Scientist: This site, on a DUF1579 domain-containing protein from Bacteroidota, mixes greasy aromatic strands with charged side chains. How does a 74-residue minibinder cover the first without stranding the second away from water?

The target is: MKILWVISAVLILSTSCTTQGKEKTAETAGLNHMTKDYGSLGKDAPKETEQWGQLAGEWECISKDLDRRDKENPQWYSNRATWQWEYVLGGHAVLNRYWQEDNSPNPVTKDFFATGIFIFNPKTSLWEAVVLNTRAHRISSKFQASFKDGKIEMHDGSGTWLVTFFNIKKNSFDWKYEVLKEDGGWKSISEISAKRKHKIGEFNI

The starting binder is: MTEKEKKLYALAKAFRKFMATIKKDNDPDYLKLLEKLKSIIDEIEEKGVTKENTKKFFDALDDLHTEHRKNPIS

Backbone model:
Amino acid sequence: MKILWVISAVLILSTSCTTQGKEKTAETAGLNHMTKDYGSLGKDAPKETEQWGQLAGEWECISKDLDRRDKENPQWYSNRATWQWEYVLGGHAVLNRYWQEDNSPNPVTKDFFATGIFIFNPKTSLWEAVVLNTRAHRISSKFQASFKDGKIEMHDGSGTWLVTFFNIKKNSFDWKYEVLKEDGGWKSISEISAKRKHKIGEFNI
Amino acid sequence: MTEKEKKLYALAKAFRKFMATIKKDNDPDYLKLLEKLKSIIDEIEEKGVTKENTKKFFDALDDLHTEHRKNPIS
């Protein structure tokens, strides 16, 4: 059984990595130190890499999580989070970095950090992913995902949970983690709303 | 068999098949939860679906998804 410690998909910003020689100047180097580079689609990468790579950048998030440790008294709580996505492996894959405060009534870990790597497999037309986080301290088994109708859905093949990236827009998206209910429906136990963090103005050099 | 019972039976069979595809590691809490689920699935397959084993199954799934405390927030 794979536990969903999901690190969300990443879109590349339309901005590609610069290759021009002028980026070598001291003033350009100062500007680059203020500008985070989240990579771009690889030259020979499957175009479907952009399905998740469209999230490349940094996102300011609010997460809402259900603490279910007391089955008789489950409690929702909210956390602020930071979510970064970037192209890796020469633009053939995406990686994320996630940090979240832990405001749960019974915190397990003070600092929650997560990462994962995601690659589109053109032979199956599915994404493959593994994730890690500081609560489990283990590499997940392989998850699969697909892009359909503007949404990314990820699962481990068990049929008992589902992660969905939805309402995907240039500067916002939603995410949910659902578990199967006895009646055959889905119950959300974690939700994220993400807003893209924009660079403000030009930097002094 | 009711539609509900058909769905649970199918889910139990699918979950057993899923468990056969994963490699166990050294997490005793995860393995304990998987063994609990296997036992419940054995009961469902042997004795059929009941209200009691349906509840046990979904309670064990909730434990699996909650016990890991693996943050689904990303």
């Amino acid at each position: 059984m794979k536990i969903l410690w999901v690190i969300s998909a990443v879109l590349i910003l339309s901005t590609s990595c610069t290759t021009q020689g002028k980026e070598k100047t001291a003033e350009t180097a100062g500007l680059n130190h203020m500008t985070k580079d989240y990579g771009s689609l690889g030259k020979d990468a499957p175009k479907e890499t952009e399905q998740w790579g469209q999230l490349a950048g940094e996102w300011e998030c609010i997460s809402k999580d259900l603490d279910r440790r007391d089955k008789e008294n489950p409690q929702w709580y909210s956390n602020r989070a930071t979510w970064q996505w970037e192209y890796v492996l020469g633009g053939h894959a995406v990686l994320n970095r996630y940090w979240q405060e832990d405001n749960s009534p019974n915190p397990v870990t003070k600092d929650f950090f997560a990462t994962g790597i995601f690659i589109f497999n053109p032979k199956t037309s599915l994404w493959e992913a593994v994730v890690l986080n500081t609560r489990a301290h283990r590499i997940s088994s392989k998850f699969q995902a697909s892009f359909k109708d503007g949404k990314i859905e990820m699962h481990d093949g068990s049929g008992t949970w589902l992660v969905t990236f939805f309402n995907i827009k240039k500067n916002s998206f939603d995410w949910k983690y659902e578990v199967l209910k006895e009646d055959g429906g889905w119950k959300s136990i974690s939700e994220i709303s993400a807003k893209r963090k924009h660079k403000i103005g030009e930097f002094n050099i | 068999m009711t539609e509900k019972e058909k769905k649970l039976y199918a889910l139990a069979k699918a979950f057993r098949k899923f468990m056969a595809t994963i490699k166990k590691d050294n997490d005793p809490d995860y393995l304990k939860l998987l063994e609990k689920l296997k036992s419940i699935i054995d009961e469902i397959e042997e004795k059929g679906v009941t209200k009691e084993n349906t509840k046990k199954f979904f309670d064990a799934l909730d434990d699996l998804h909650t016990e890991h405390r693996k943050n689904p927030i990303s």

Colleague: We can compare mutations in the binder by the target residues they touch. All structures and outcomes here are computed, not measured.

Scientist: Near the binder's tail, P72 rests on target Y177, and S74 on target W83 and Y98. Is P72->F with S74->Y worth synthesizing for tighter binding?

Colleague: Yes, the prediction favors it, and both carry forward. The pose shifts: F72 meets target R138, while Y74 hydrogen-bonds to target D65 and lies against F112 and W175. The larger rings probably cover more surface, though neither can be credited alone.

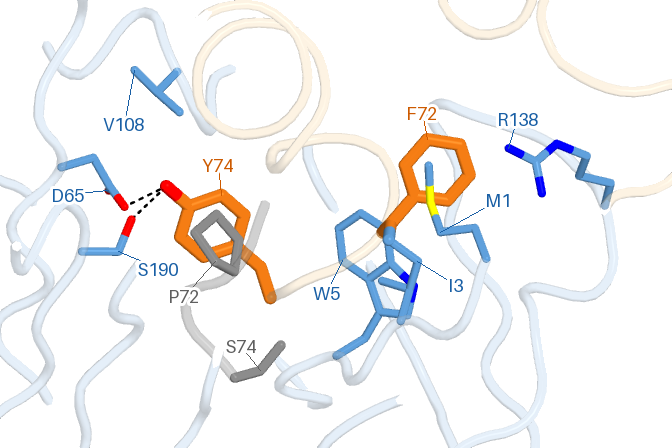
P72->F and S74->Y, with old side chains gray, new ones orange, and target residues, including D65 and R138, blue. Here and below, any dashes link polar atoms that lie close in one sampled model; the text follows the consensus of the predictions, so the two can differ.

Scientist: Binder I73 touches target W175 and Y177. Does I73->V make the binder less sticky?

Colleague: No, it is predicted to be about equally sticky, so isoleucine stays. Valine meets target F112 in a shifted pose, perhaps trading one hydrophobic contact for another.

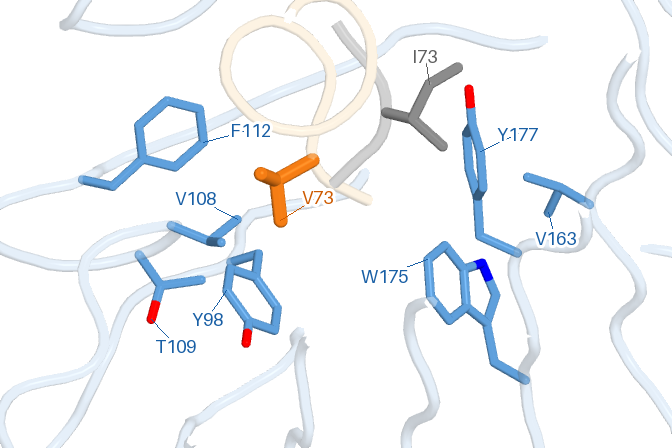
I73->V with target F112, W175 and Y177.

Scientist: In binder helix 3, F58 lies across target L180, K181 and E182, while T66 grazes target R68. How does F58->V with T66->S compare with the best design so far?

Colleague: Its predicted affinity falls far short. S66 hydrogen-bonds to target R68, but V58 loses L180 and the binder shifts. Losing the broad ring may be the larger cost.

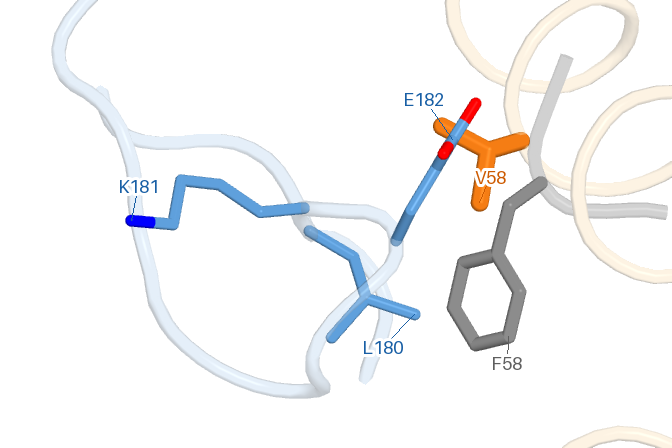
F58->V with target L180, K181 and E182.

Scientist: Binder D62, on the same helix, forms a salt bridge with target R68. Is D62->E likely to make it stickier?

Colleague: Yes, it is predicted to be stickier, and it is kept. The pose adjusts, and E62 lies against and pairs with both target R68 and K187, while binder D59 pairs with target R68 and K71. The extra methylene probably lets the acid reach two positive charges.

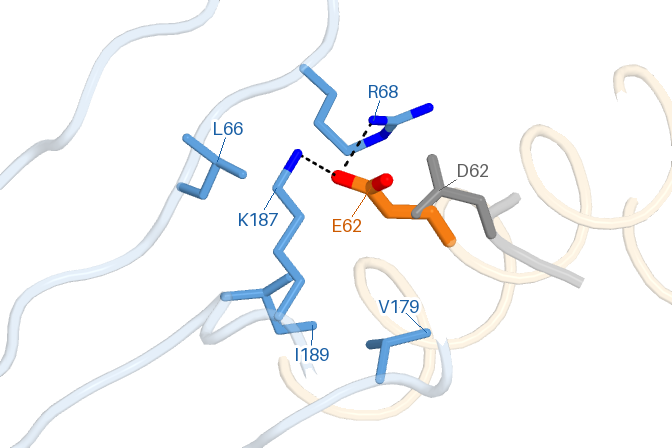
D62->E with target R68 and K187.

Scientist: Binder R69 pairs with target D65, hydrogen-bonds to S190 and leans on W175 and Y177. Binder F72 now only brushes target N133. Is R69->Q with F72->T neutral for binding?

Colleague: No, it is computed to be detrimental. Both new residues make only glancing contact in a shifted pose. Binder K70 takes over the bridge to target D65, but that apparently does not repay the lost packing.

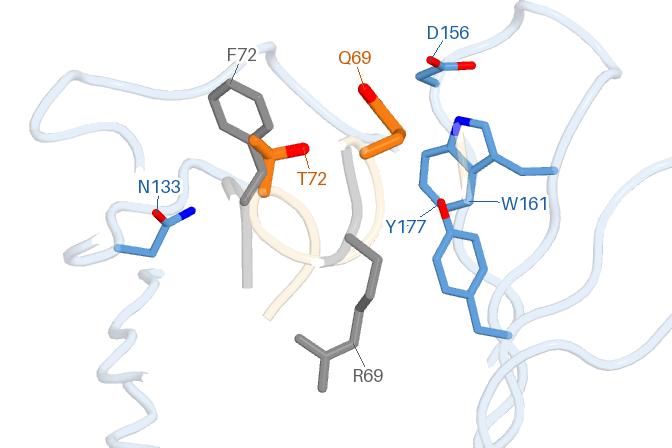
R69->Q and F72->T, the old binder overlaid on the new pose, with target N133, D156, W161 and Y177.

Scientist: Binder F58 covers target L180 through E182, E62 bridges target R68 and K187, and N71 hydrogen-bonds to target N133 and R135. Where does a candidate with F58->W, E62->D and N71->P land?

Colleague: Below the best design so far in predicted binding. Tryptophan keeps the same partners, aspartate trades target K187 for K71, and proline loses the hydrogen bond to target R135. Undoing the helpful glutamate probably contributes.

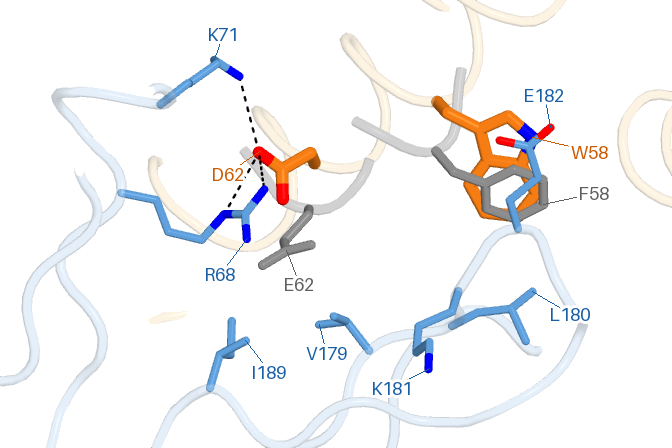
F58->W and E62->D with target R68, K71, L180, K181 and E182.

Scientist: F18, in binder helix 1, sits on target D156 and S158, and I73 now touches target Y98 and F112. Is F18->Y with I73->V worth making?

Colleague: Yes, tighter binding is expected, and both are kept. Y18 adds a hydrogen bond to target D156, and V73 settles against target F143, W161 and Y177. Valine alone makes little difference in the earlier candidate, so the gain may reflect the tyrosine or valine's new surroundings.

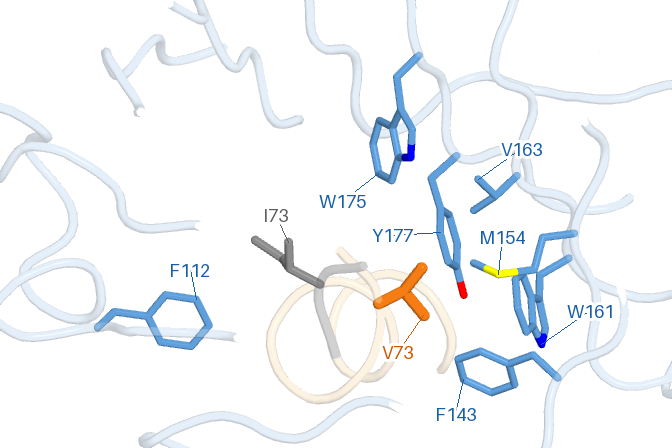
I73->V with target F143, W161 and Y177.

Scientist: Binder H68 rests on target W161 and hydrogen-bonds to Y177, two rings that V73 also touches. Is the binder less sticky with H68->F and V73->I?

Colleague: Yes, less sticky as modelled. I73 adds target W175, but F68 finds no stable partner. Phenylalanine cannot supply histidine's hydrogen bond, a plausible cause.

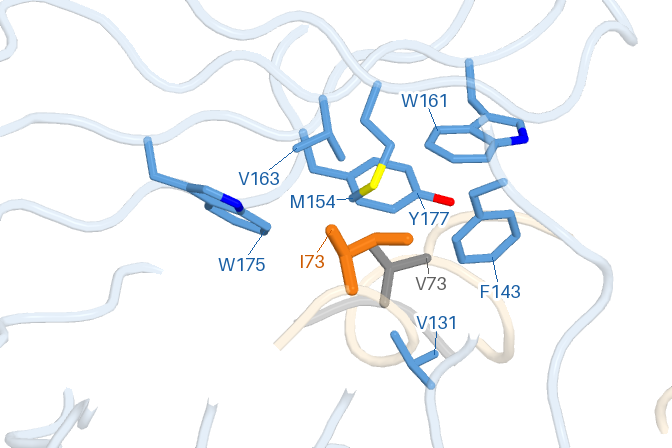
V73->I with target F143, W161, W175 and Y177.

Scientist: Binder Y74 touches target Y98, F112 and A114 and hydrogen-bonds to R135, while H68 holds target W161 and Y177. How does H68->Y with Y74->T compare?

Colleague: It falls short in predicted affinity. Y68 only skims target R135, while T74 touches target Y98 and W175 and makes a backbone hydrogen bond with N96. Losing either the histidine's contacts or the terminal ring could explain it.

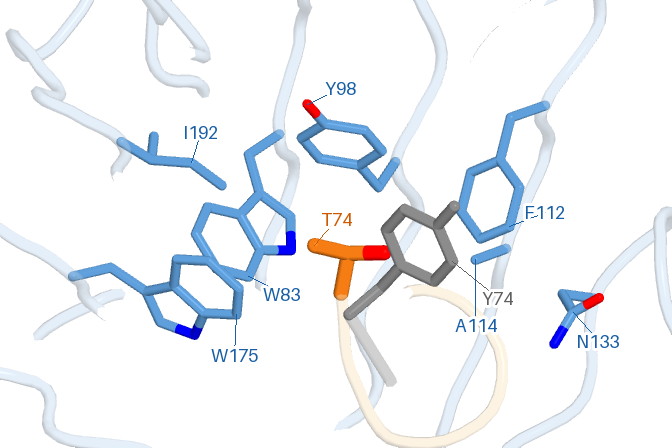
Y74->T with target Y98, F112, A114 and W175.

Scientist: Binder Y18 hydrogen-bonds to target D156, E62 bridges target R68 and K187, and H68 bonds to target Y177. Are Y18->L, E62->D and H68->W together likely to be stickier?

Colleague: No, the prediction is far less sticky. L18 keeps only target S158, D62 keeps only target R68, and W68 has no lasting contact. The pose moves, and the three losses probably add up.

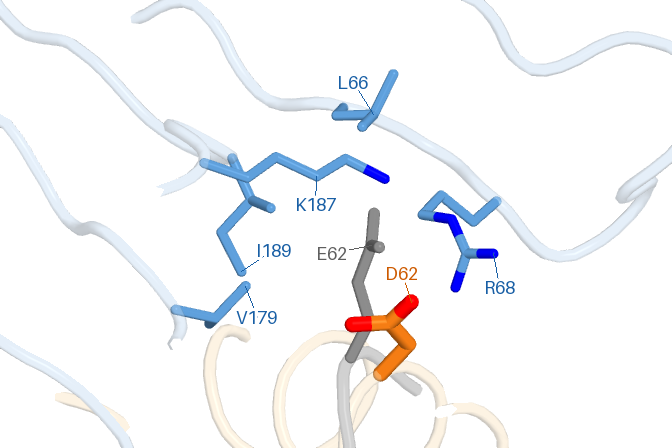
E62->D with target R68, K187 and I189.

Scientist: Binder L61 touches target T160 and V179, K70 has a backbone hydrogen bond with target R135, and Y74 lies on target Y98, F112 and A114. Is combining L61->V, K70->D and Y74->N neutral?

Colleague: No, it is predicted to be strongly detrimental. D70 gains a salt bridge to target R135, but V61 loses target V179 and N74 hardly reaches the surface. The lost hydrophobic contact seems to outweigh the new charge pair.

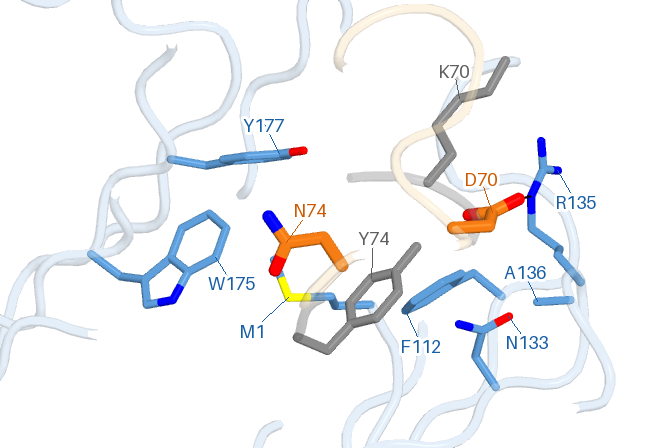
K70->D and Y74->N with target F112, N133, R135 and W175.

Scientist: Binder H65 and H68 both touch target W161 and hydrogen-bond to Y177, and H65 also bonds to target T160. Where does H65->Q with H68->I land?

Colleague: Far below the best design so far in computed binding. Q65 preserves both hydrogen bonds, but I68 merely brushes target Y177. The histidine rings may provide a fit that these replacements cannot.

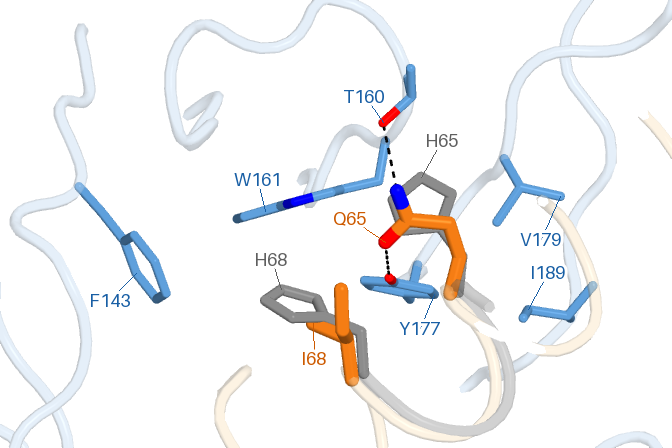
H65->Q and H68->I with target T160, W161 and Y177.

Scientist: Binder Y18 bonds to target D156, loop residue D27 has no steady partner, and R69 pairs with target D65. Is a candidate with Y18->F, D27->P and R69->K worth synthesizing?

Colleague: Yes, it is predicted to bind more tightly, and all three are kept. F18 gives up its hydrogen bond, P27 meets target A136, and K69 retains the salt bridge. Binder N26 gains a hydrogen bond to target R138, so proline may steady that loop, though its effect is not isolated.

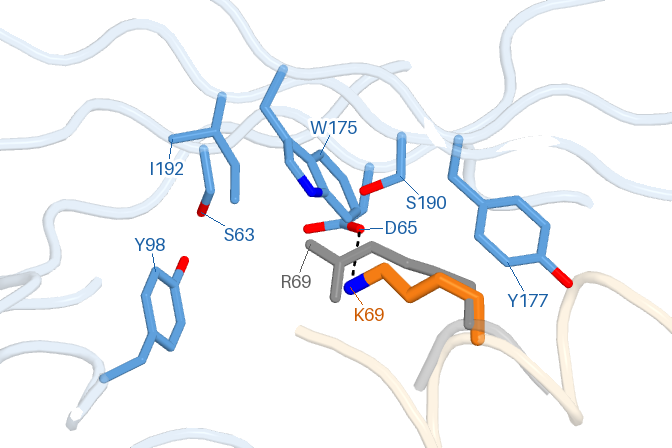
R69->K with target D65, Y177 and S190.

Scientist: Binder F15, in helix 1, covers target S158 and T160, and E62 still pairs with target R68 and K187. Do F15->H and E62->F make it less sticky?

Colleague: Yes, weaker binding is expected. H15 loses target S158. F62 touches target L66, R68, K187 and I189 but forms no salt bridges, which suggests that bulk cannot replace charge here.

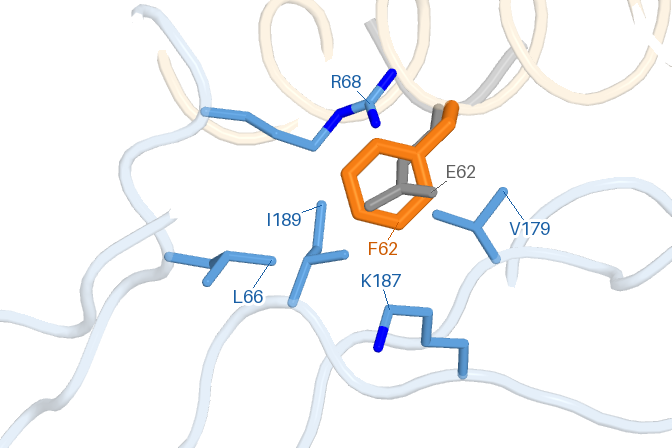
E62->F with target L66, R68, K187 and I189.

Scientist: Binder F15 rests on target S158 and T160, loop residue K23 grazes target R138, and F58 spans target L180 through E182. How does F15->V with K23->R and F58->R compare?

Colleague: Its modelled affinity falls short. V15 loses target S158, R23 puts a positive charge beside target R138, and R58 exchanges its packing for a salt bridge to target E182. Repulsion and lost ring contacts may both contribute.

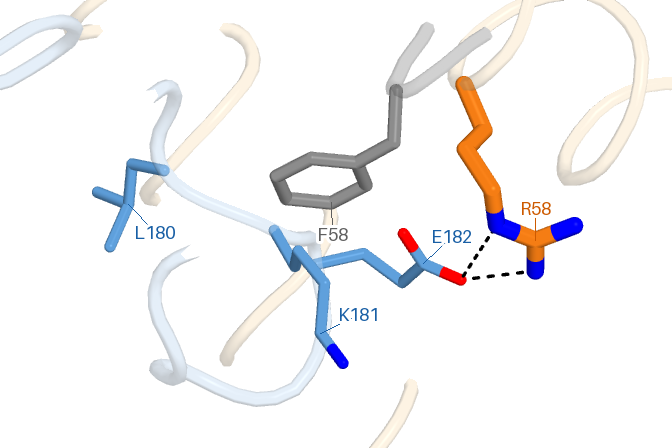
F58->R with target L180, K181 and E182.

Scientist: Which design is best overall?

Colleague: The one carrying D27->P, D62->E, R69->K, P72->F, I73->V and S74->Y. It is predicted to bind far better than the start, with a confidently modelled interface.

Its sequence is: MTEKEKKLYALAKAFRKFMATIKKDNPPDYLKLLEKLKSIIDEIEEKGVTKENTKKFFDALEDLHTEHKKNFVY

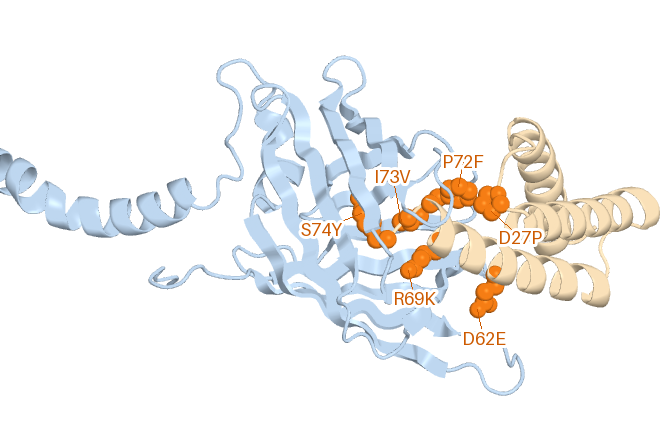
The whole final complex, with the target pale blue, the binder pale orange, and side chains that differ from the start as orange spheres.

Scientist: So what does this target want from a binder?

Colleague: The predictions favor an interface carried by binder helix 3 and its tail. The clearest evidence is for glutamate at 62, long enough to reach target R68 and K187. The rest comes mostly from combined mutations: phenylalanine at 58 across target L180 through E182, leucine at 61 against target V179, histidines at 65 and 68 bonding to target Y177, and a positive charge at 69 facing target D65.

They also favor hydrophobic coverage from binder F72, V73 and Y74, rings at 15 and 18 over target S158, and possibly proline at 27. They argue against shrinking the side chains at 15, 58, 61 or 74, replacing binder H68 with a hydrophobic or larger aromatic residue, and shortening or removing the acid at 62.